Q: What is the target, and where does the binder sit?

A: It is a DUF192 domain-containing protein from an unclassified Candidatus Micrarchaeota organism. The binder, a nanobody, sits on a mostly loop-built surface of aromatic and basic residues. Nothing here is measured in a lab; structures and outcomes alike are computed.

Q: These are the sequences, each numbered sequentially along its chain.

Target: MVQVRKKANKRVLWPYCATASTHFRKMKGIMFKKAFEPLLFDFDEEGTRRNAIHSFFCPQFDAVFLDSSKKIVDVIPQIKPWNPFIVPAKPARYLIETPAGDAKRVRVKIGMQLEWK

Starting nanobody: QVQLVESGGGSVQAGGSLRLSCAASGSTSTEAIFGWFRQAPGKEREGVAALVSDDGETYYANSVKGRFTVSLDNAKNTVYLQMNSLKPEDTALYYCAALVRLKLGGGDPELKAYWGQGTQVTVSA

Predicted structure:
């Protein structure tokens, strides 16, 4: 678990964020969960198509993609299930999957710099 | 490329059982998610069961838990769906899907979904 904050003013966006760093954890994500803590992915390398995600068997969720400097480069809200190929609009290294509506609630936007520890 | 071929569908009375098979060809048995989906006439496609080939972890829709079992035979590259205690509400076209991450042509790996053509299951009251 890590805490995710806005770097500029240290505002806590998500006090508890699970991490998915293994290949298998990245494949499973939030499948078949009704409720889940936000999930942070590290793709190891920055990219677009190589870092595509899916929503098979997932509840609705928001996807927040960040580049290697942990800057938000894409926000895709309200992703519906059964989508096999969801691609970030710009190269991303990190992804945060949150319950649907959470990205708006915490007021993330493209260009925002995040940090976590 | 991946091809998926379902078999084992048919007609059965309520309370009966059927076993569906999904034979996969191509490079799919490792690092894939296999899923069974169903669609009744006039309804949306719904997920039934999924299996992660790497660790064998399985997932089920609430409507089928305790009645359906998904399994994988790695040697035959075949995914099975054992359906017990069938109900008329289980009547649908059942098809399997594979979600894989492939490295195509030496470029970036891509997440790809492959679908079978489906097999009909009909459960009479």
């Amino acid at each position: 678990m890590v805490q995710v904050r806005k770097k500029a003013n240290k505002r806590v966006l998500w006090p508890y964020c699970a991490t998915a760093s293994t290949h298998f954890r990245k494949m499973k994500g939030i499948m078949f969960k009704k409720a889940f803590e936000p999930l942070l992915f590290d793709f190891d390398e920055e990219g677009t198509r190589r870092n595509a995600i899916h929503s098979f068997f997932c509840p609705q969720f928001d996807a927040v993609f960040l580049d290697s400097s942990k800057k938000i480069v894409d926000v895709i809200p309200q992703i519906k299930p059964w989508n096999p190929f969801i691609v970030p609009a710009k190269p991303a290294r990190y992804l945060i999957e949150t319950p649907a509506g959470d990205a708006k609630r915490v007021r993330v936007k493209i260009g925002m710099q995040l940090e976590w520890k | 490329q991946v091809q998926l071929v379902e078999s084992g569908g048919g007609s059965v009375q309520a309370g009966g059982s059927l076993r569906l098979s999904c034979a996969a060809s191509g490079s799919t048995s490792t690092e894939a998610i296999f899923g069974w989906f169903r669609q009744a006439p006039g309804k949306e496609r719904e997920g039934v069961a999924a299996l992660v080939s790497d660790d064998g972890e399985t997932y089920y829709a609430n409507s089928v838990k305790g009645r359906f079992t998904v399994s994988l035979d790695n040697a035959k590259n075949t995914v099975y769906l054992q359906m017990n205690s069938l109900k008329p509400e289980d009547t649908a076209l059942y098809y399997c899907a594979a979600l894989v991450r492939l490295k195509l042509g030496g470029g970036d790996p891509e997440l790809k979904a492959y679908w079978g053509q489906g097999t009909q299951v009909t459960v009479s009251a």

The binder's Tyr59, in CDR2, rests on the target's Phe32. In which direction does Y59E push predicted binding?

A: Upward, and this variant becomes the current lead. Glu59 still touches Phe32 and forms a salt bridge with the target's Lys28, which the binder's Asp55 releases. An acid probably suits the spot beside that lysine.

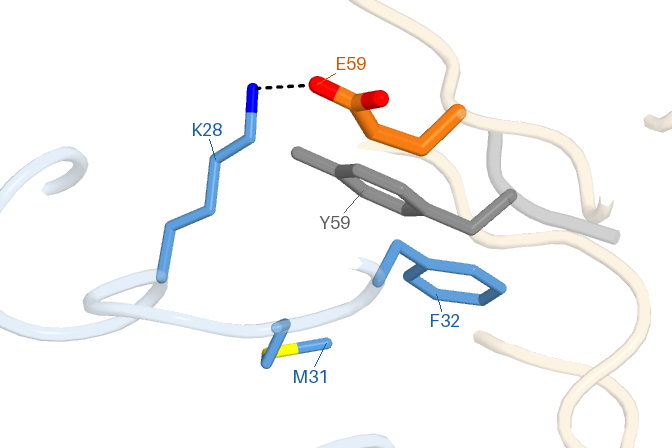
Y59E beside target Lys28, Met31 and Phe32, with the old side chain gray, the new one orange and target residues blue. The close-ups each come from a single predicted structure, whose polar contacts are dashed; the text counts only contacts that most of the models share.

Q: Ile33, in CDR1, lies against the target's Met27, Lys28 and Met31. What does I33V do to predicted binding?

A: Nothing notable, so Ile33 stays. Valine keeps only Met27, but a smaller hydrophobic side chain apparently suffices.

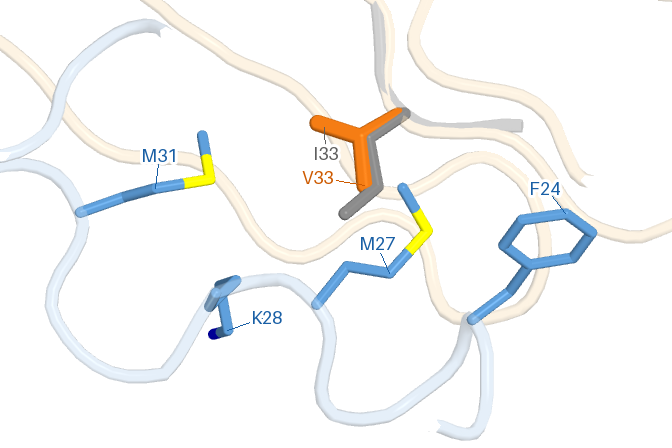
I33V with target Phe24, Met27, Lys28 and Met31.

Q: Val52, in CDR2, touches the target's Phe24, and Leu99, in CDR3, its Met31, His54 and Phe56. How does V52T+L99R look for modelled binding?

A: Very poor; it deteriorates sharply, leaving no reliable pose. Both changes put polar groups on largely nonpolar surface, a plausible cost, but their effects cannot be separated.

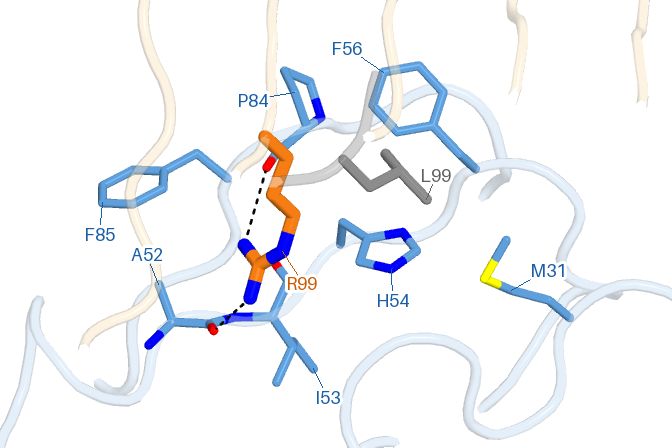
L99R among target residues including Met31, His54 and Phe56.

Q: Back to Ile33, against the target's Met27, Lys28 and Met31. Predict the consequence of I33T for target engagement.

A: Probably far weaker engagement, with no dependable placement of the binder. Threonine is about the size of the tolerated valine, so its hydroxyl is the likely problem.

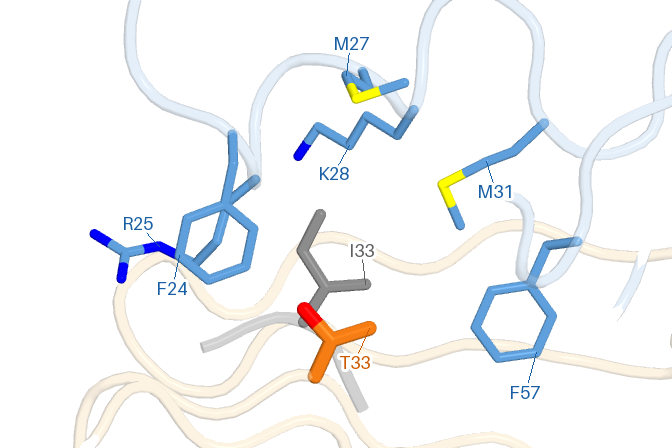
I33T near target Met27, Lys28 and Met31.

Q: Glu31, in CDR1, hydrogen-bonds to the target's His23 and touches Phe24. Ala113, in CDR3, sits against its Phe56 and Pro84. In which direction does E31Q+A113K push predicted binding?

A: Steeply downward, and the pose becomes uncertain. A long, charged lysine may not fit where alanine nestles between rings, though losing Glu31's charge could also matter.

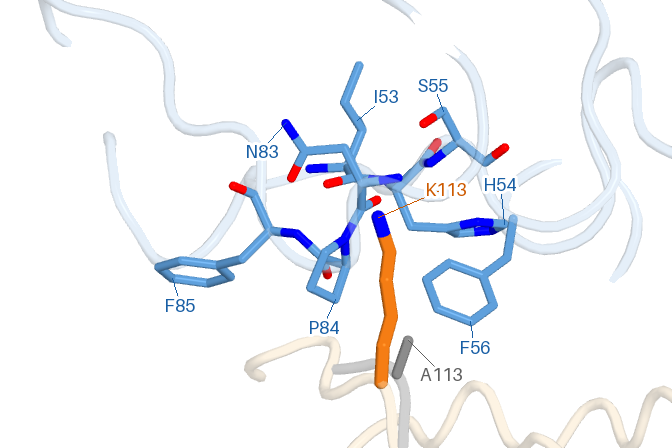
A113K near target His54, Phe56 and Pro84.

Q: Ala32, in CDR1, grazes the target's Phe24 and Met27, while Leu99 meets its Met31, His54 and Phe56. What does A32F+L99I do to modelled binding?

A: It weakens it. The binder's new Phe32 finds no lasting partner, Ile99 keeps His54 and Phe56 but loses Met31, and Glu59's salt bridge disappears. Unused bulk or isoleucine's different branching could be responsible.

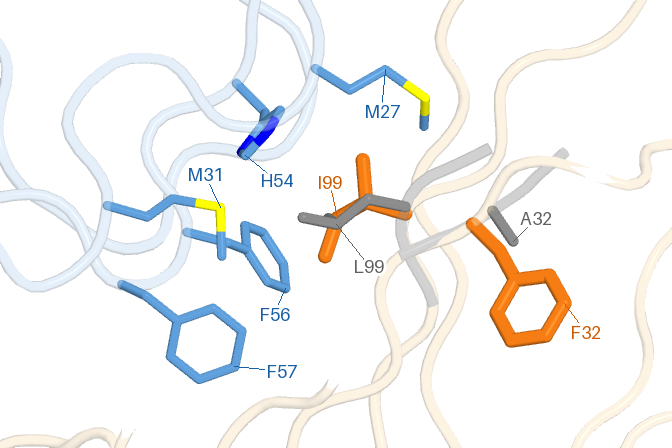
A32F+L99I with target Met27, Met31, His54, Phe56 and Phe57.

Q: In CDR2, Ala50 touches the target's Phe32, and Val52 its Phe24. How does A50I+V52M look for predicted binding?

A: Very poor; it falls steeply and no trustworthy arrangement emerges. Both side chains grow, and crowding between position 50 and the target's Phe32 is one possibility, though neither change is isolated.

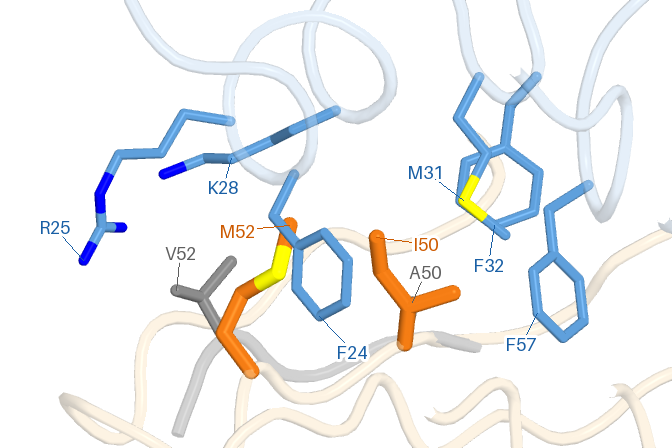
A50I+V52M near target Phe24, Lys28, Met31 and Phe32.

Q: Pro109, in CDR3, only brushes the target's Arg49 and Arg50. Predict the consequence of P109I for target engagement.

A: Probably stronger engagement, so the current lead is now Y59E+P109I. Ile109 leans on Arg50, and the binder's Asp108 reaches Arg49. Ala50 and Leu99 also gain contacts, while Val52 and Ala97 lose theirs. Isoleucine may suit the arginine's hydrocarbon stem, and removing proline may let the loop settle.

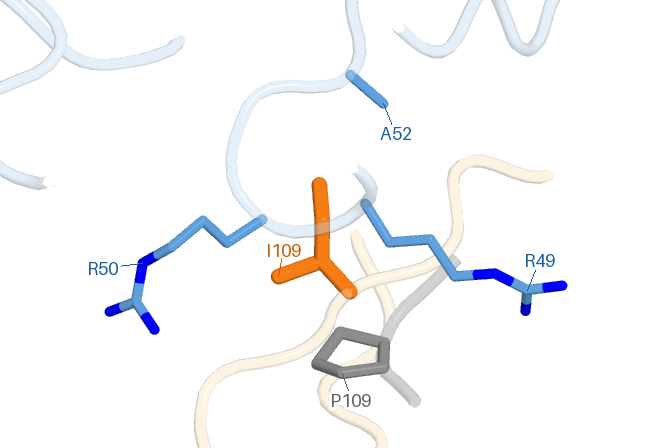
P109I beside target Arg49, Arg50 and Ala52.

Q: Leu111, in CDR3, lies on the target's Ala52, Ile53 and Phe85. In which direction does L111M push predicted binding?

A: Nowhere; it stays put, and Leu111 is kept. Methionine holds those partners and adds His54, suggesting that the patch accepts more than one hydrophobic shape.

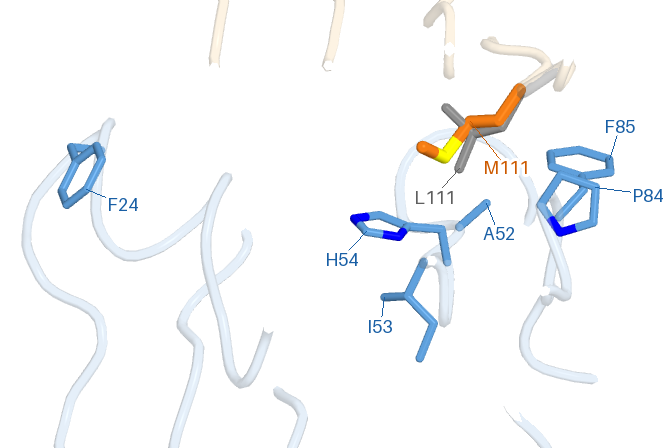
L111M among target residues including Ala52, Ile53, His54 and Phe85.

Q: Gly107, in CDR3, makes glancing contact with the target's Arg50. What does G107F do to computed binding?

A: It weakens it. Phe107 does settle against Arg50, so the contacts don't explain the drop. The loop may need glycine's backbone freedom.

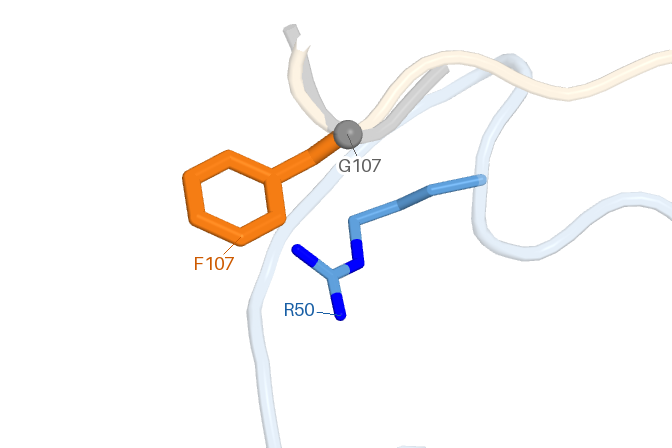
G107F beside target Arg50.

Q: In the current lead, Glu59 touches the target's Lys28 and Phe32, and Ile109 its Arg50. How does E59Y+I109T look for predicted binding?

A: Poor; it deteriorates. Tyr59 touches the same residues, and Thr109 hydrogen-bonds to the backbone of Arg49 and Arg50. Undoing the helpful Y59E probably contributes, but threonine's share is unknown.

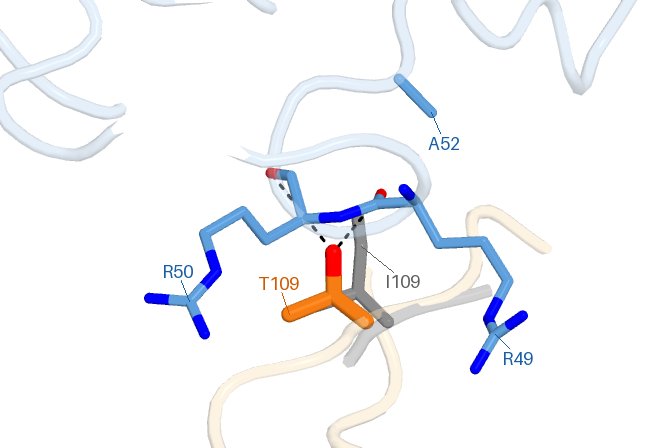
I109T with target Arg49, Arg50 and Ala52.

Q: Val52 now sits at the fringe of the target's Phe24 and Lys28. Predict the consequence of V52F for target engagement.

A: Probably no change in engagement, so the current lead keeps valine. Phe52 reaches Lys28 and Met31. There seems to be room for a ring, without a clear benefit from it alone.

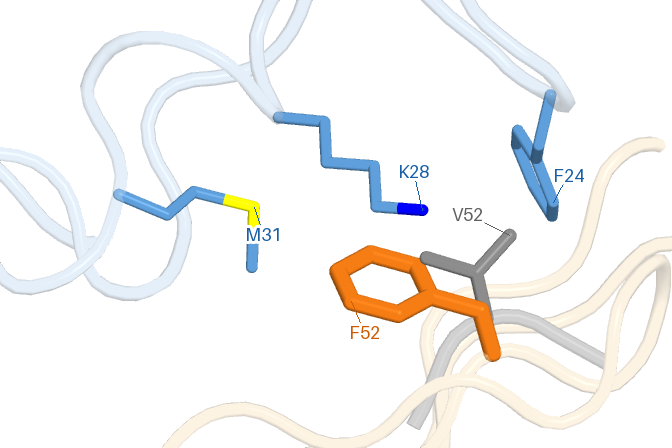
V52F with target Phe24, Lys28 and Met31.

Q: Ala97, at the base of CDR3, has no consistent target partner. In which direction does A97F push modelled binding?

A: Downward. Phe97 meets the target's Phe56 and Phe57, which looks attractive and leaves the loss unexplained. The ring might crowd the binder's own framework.

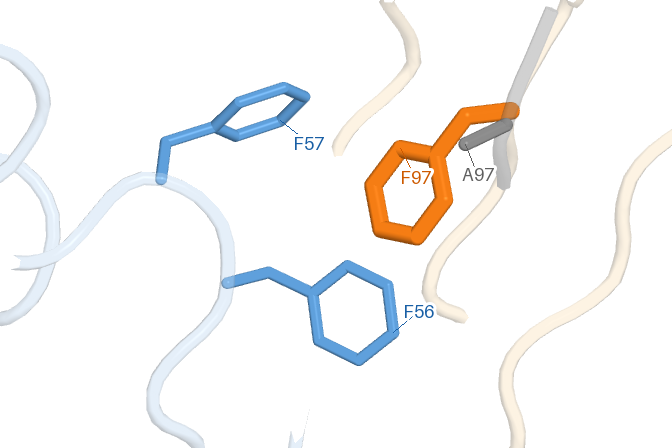
A97F beside target Phe56 and Phe57.

Q: Leu99 now rests on the target's His54 and Pro84. What does L99Y do to predicted binding?

A: It weakens it drastically, and no convincing pose remains. Tyrosine may be too bulky or too polar here. Every variant replacing Leu99 fares worse, though only this one changes it alone.

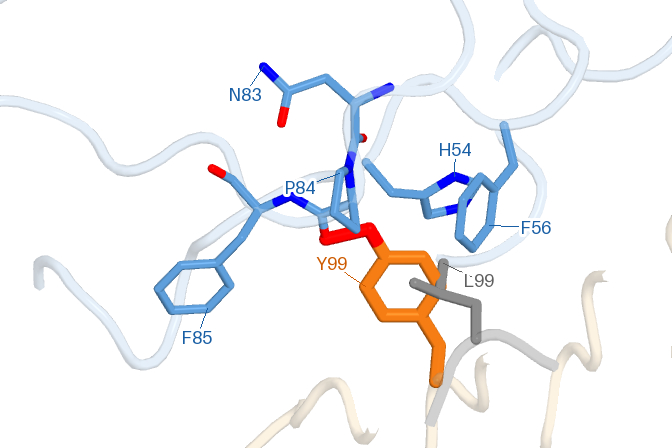
L99Y near target His54, Phe56, Pro84 and Phe85.

Q: Glu57, in CDR2, forms a salt bridge with the target's Lys28. How does E57D look for computed binding?

A: Unremarkable, with binding essentially unchanged, and Glu57 stays. Aspartate keeps the bridge, so the flexible lysine probably accommodates either length.

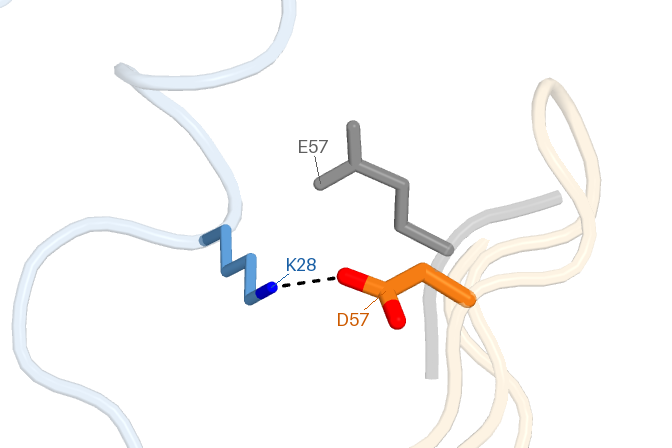
E57D beside target Lys28.

Q: Ile109 leans on the target's Arg50, and Leu111 on its Ala52, Ile53 and Phe85. Predict the consequence of I109H+L111F for target engagement.

A: Probably no change in engagement, so neither is carried forward. His109 hydrogen-bonds to the backbone of Arg50 and Ala52, while Phe111 shifts onto Ile53, His54 and Pro84. The new contacts may simply replace the old, or the changes may offset each other.

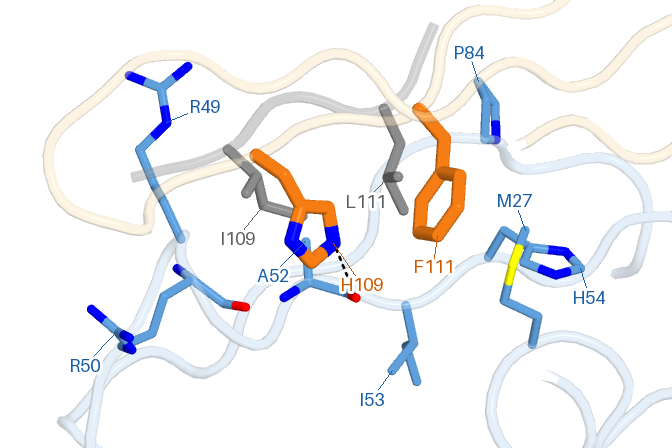
I109H+L111F among target residues including Arg50, Ala52, Ile53, His54 and Pro84.

Q: Val52 skims the target's Phe24 and Lys28, and Arg101, in CDR3, skims its His23 and Arg50. In which direction does V52F+R101I push predicted binding?

A: Sharply upward, making this the current lead. Phe52 lies on the target's Lys26 and Met31, Ile101 only grazes Arg25, and the binder's Asp54 and Asp55 both form salt bridges with Lys26. Since V52F alone is neutral, the gain needs R101I, either by itself or in combination. Removing a positive charge that faces a basic surface may allow a better fit.

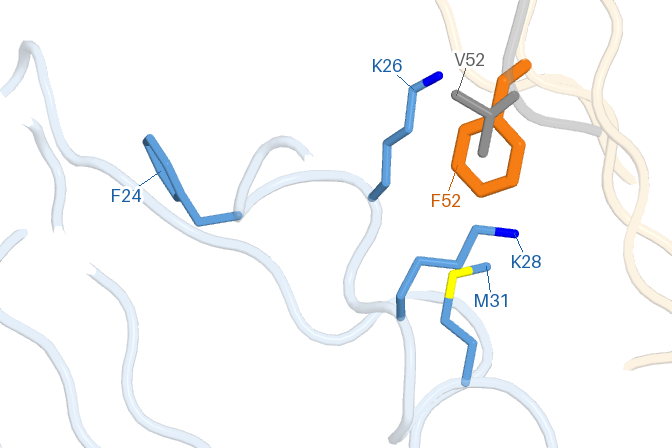
V52F with target Phe24, Lys26, Lys28 and Met31.

Q: Which design comes out best overall?

A: V52F+Y59E+R101I+P109I, which has a confidently modelled interface and is predicted to bind far better than the start.

Final nanobody: QVQLVESGGGSVQAGGSLRLSCAASGSTSTEAIFGWFRQAPGKEREGVAALFSDDGETEYANSVKGRFTVSLDNAKNTVYLQMNSLKPEDTALYYCAALVILKLGGGDIELKAYWGQGTQVTVSA

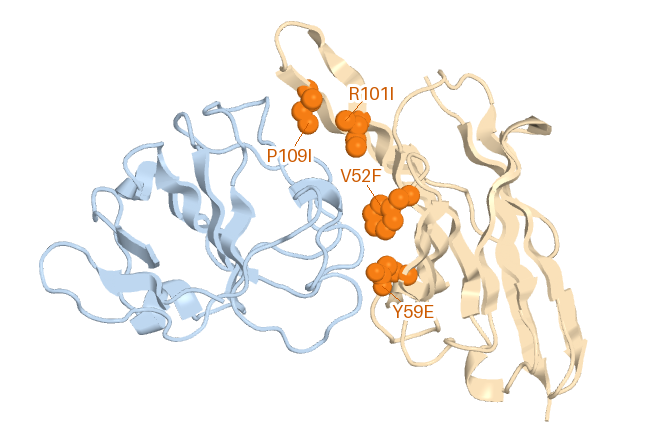
The final complex, with the target pale blue, the binder pale orange and side chains differing from the start as orange spheres.

Q: What does this target want from a binder?

A: The predictions favor acids facing its lysines: the binder's Asp54 and Asp55 at Lys26, and Glu57 and Glu59 at Lys28. Aspartate serves equally at 57.

They also favor hydrophobic cover. The binder's Leu99, Leu111, Ala113 and Trp115 spread over the target's Ile53, His54, Phe56, Pro84 and Phe85. Framework Phe37 and Arg45 meet Trp82, Ala50 meets Phe32 and Phe57, and Ile109 lies along Arg25 and Arg50. Position 33 takes isoleucine or valine, 111 takes leucine or methionine, and phenylalanine at 52 does well when paired with isoleucine in place of Arg101.

They disfavor threonine at binder position 33 and aromatic rings at 97, 99 and 107, even where a ring adds contacts. Enlarging Ala32, Ala50 or Ala113 also looks risky, though that evidence comes only from paired changes.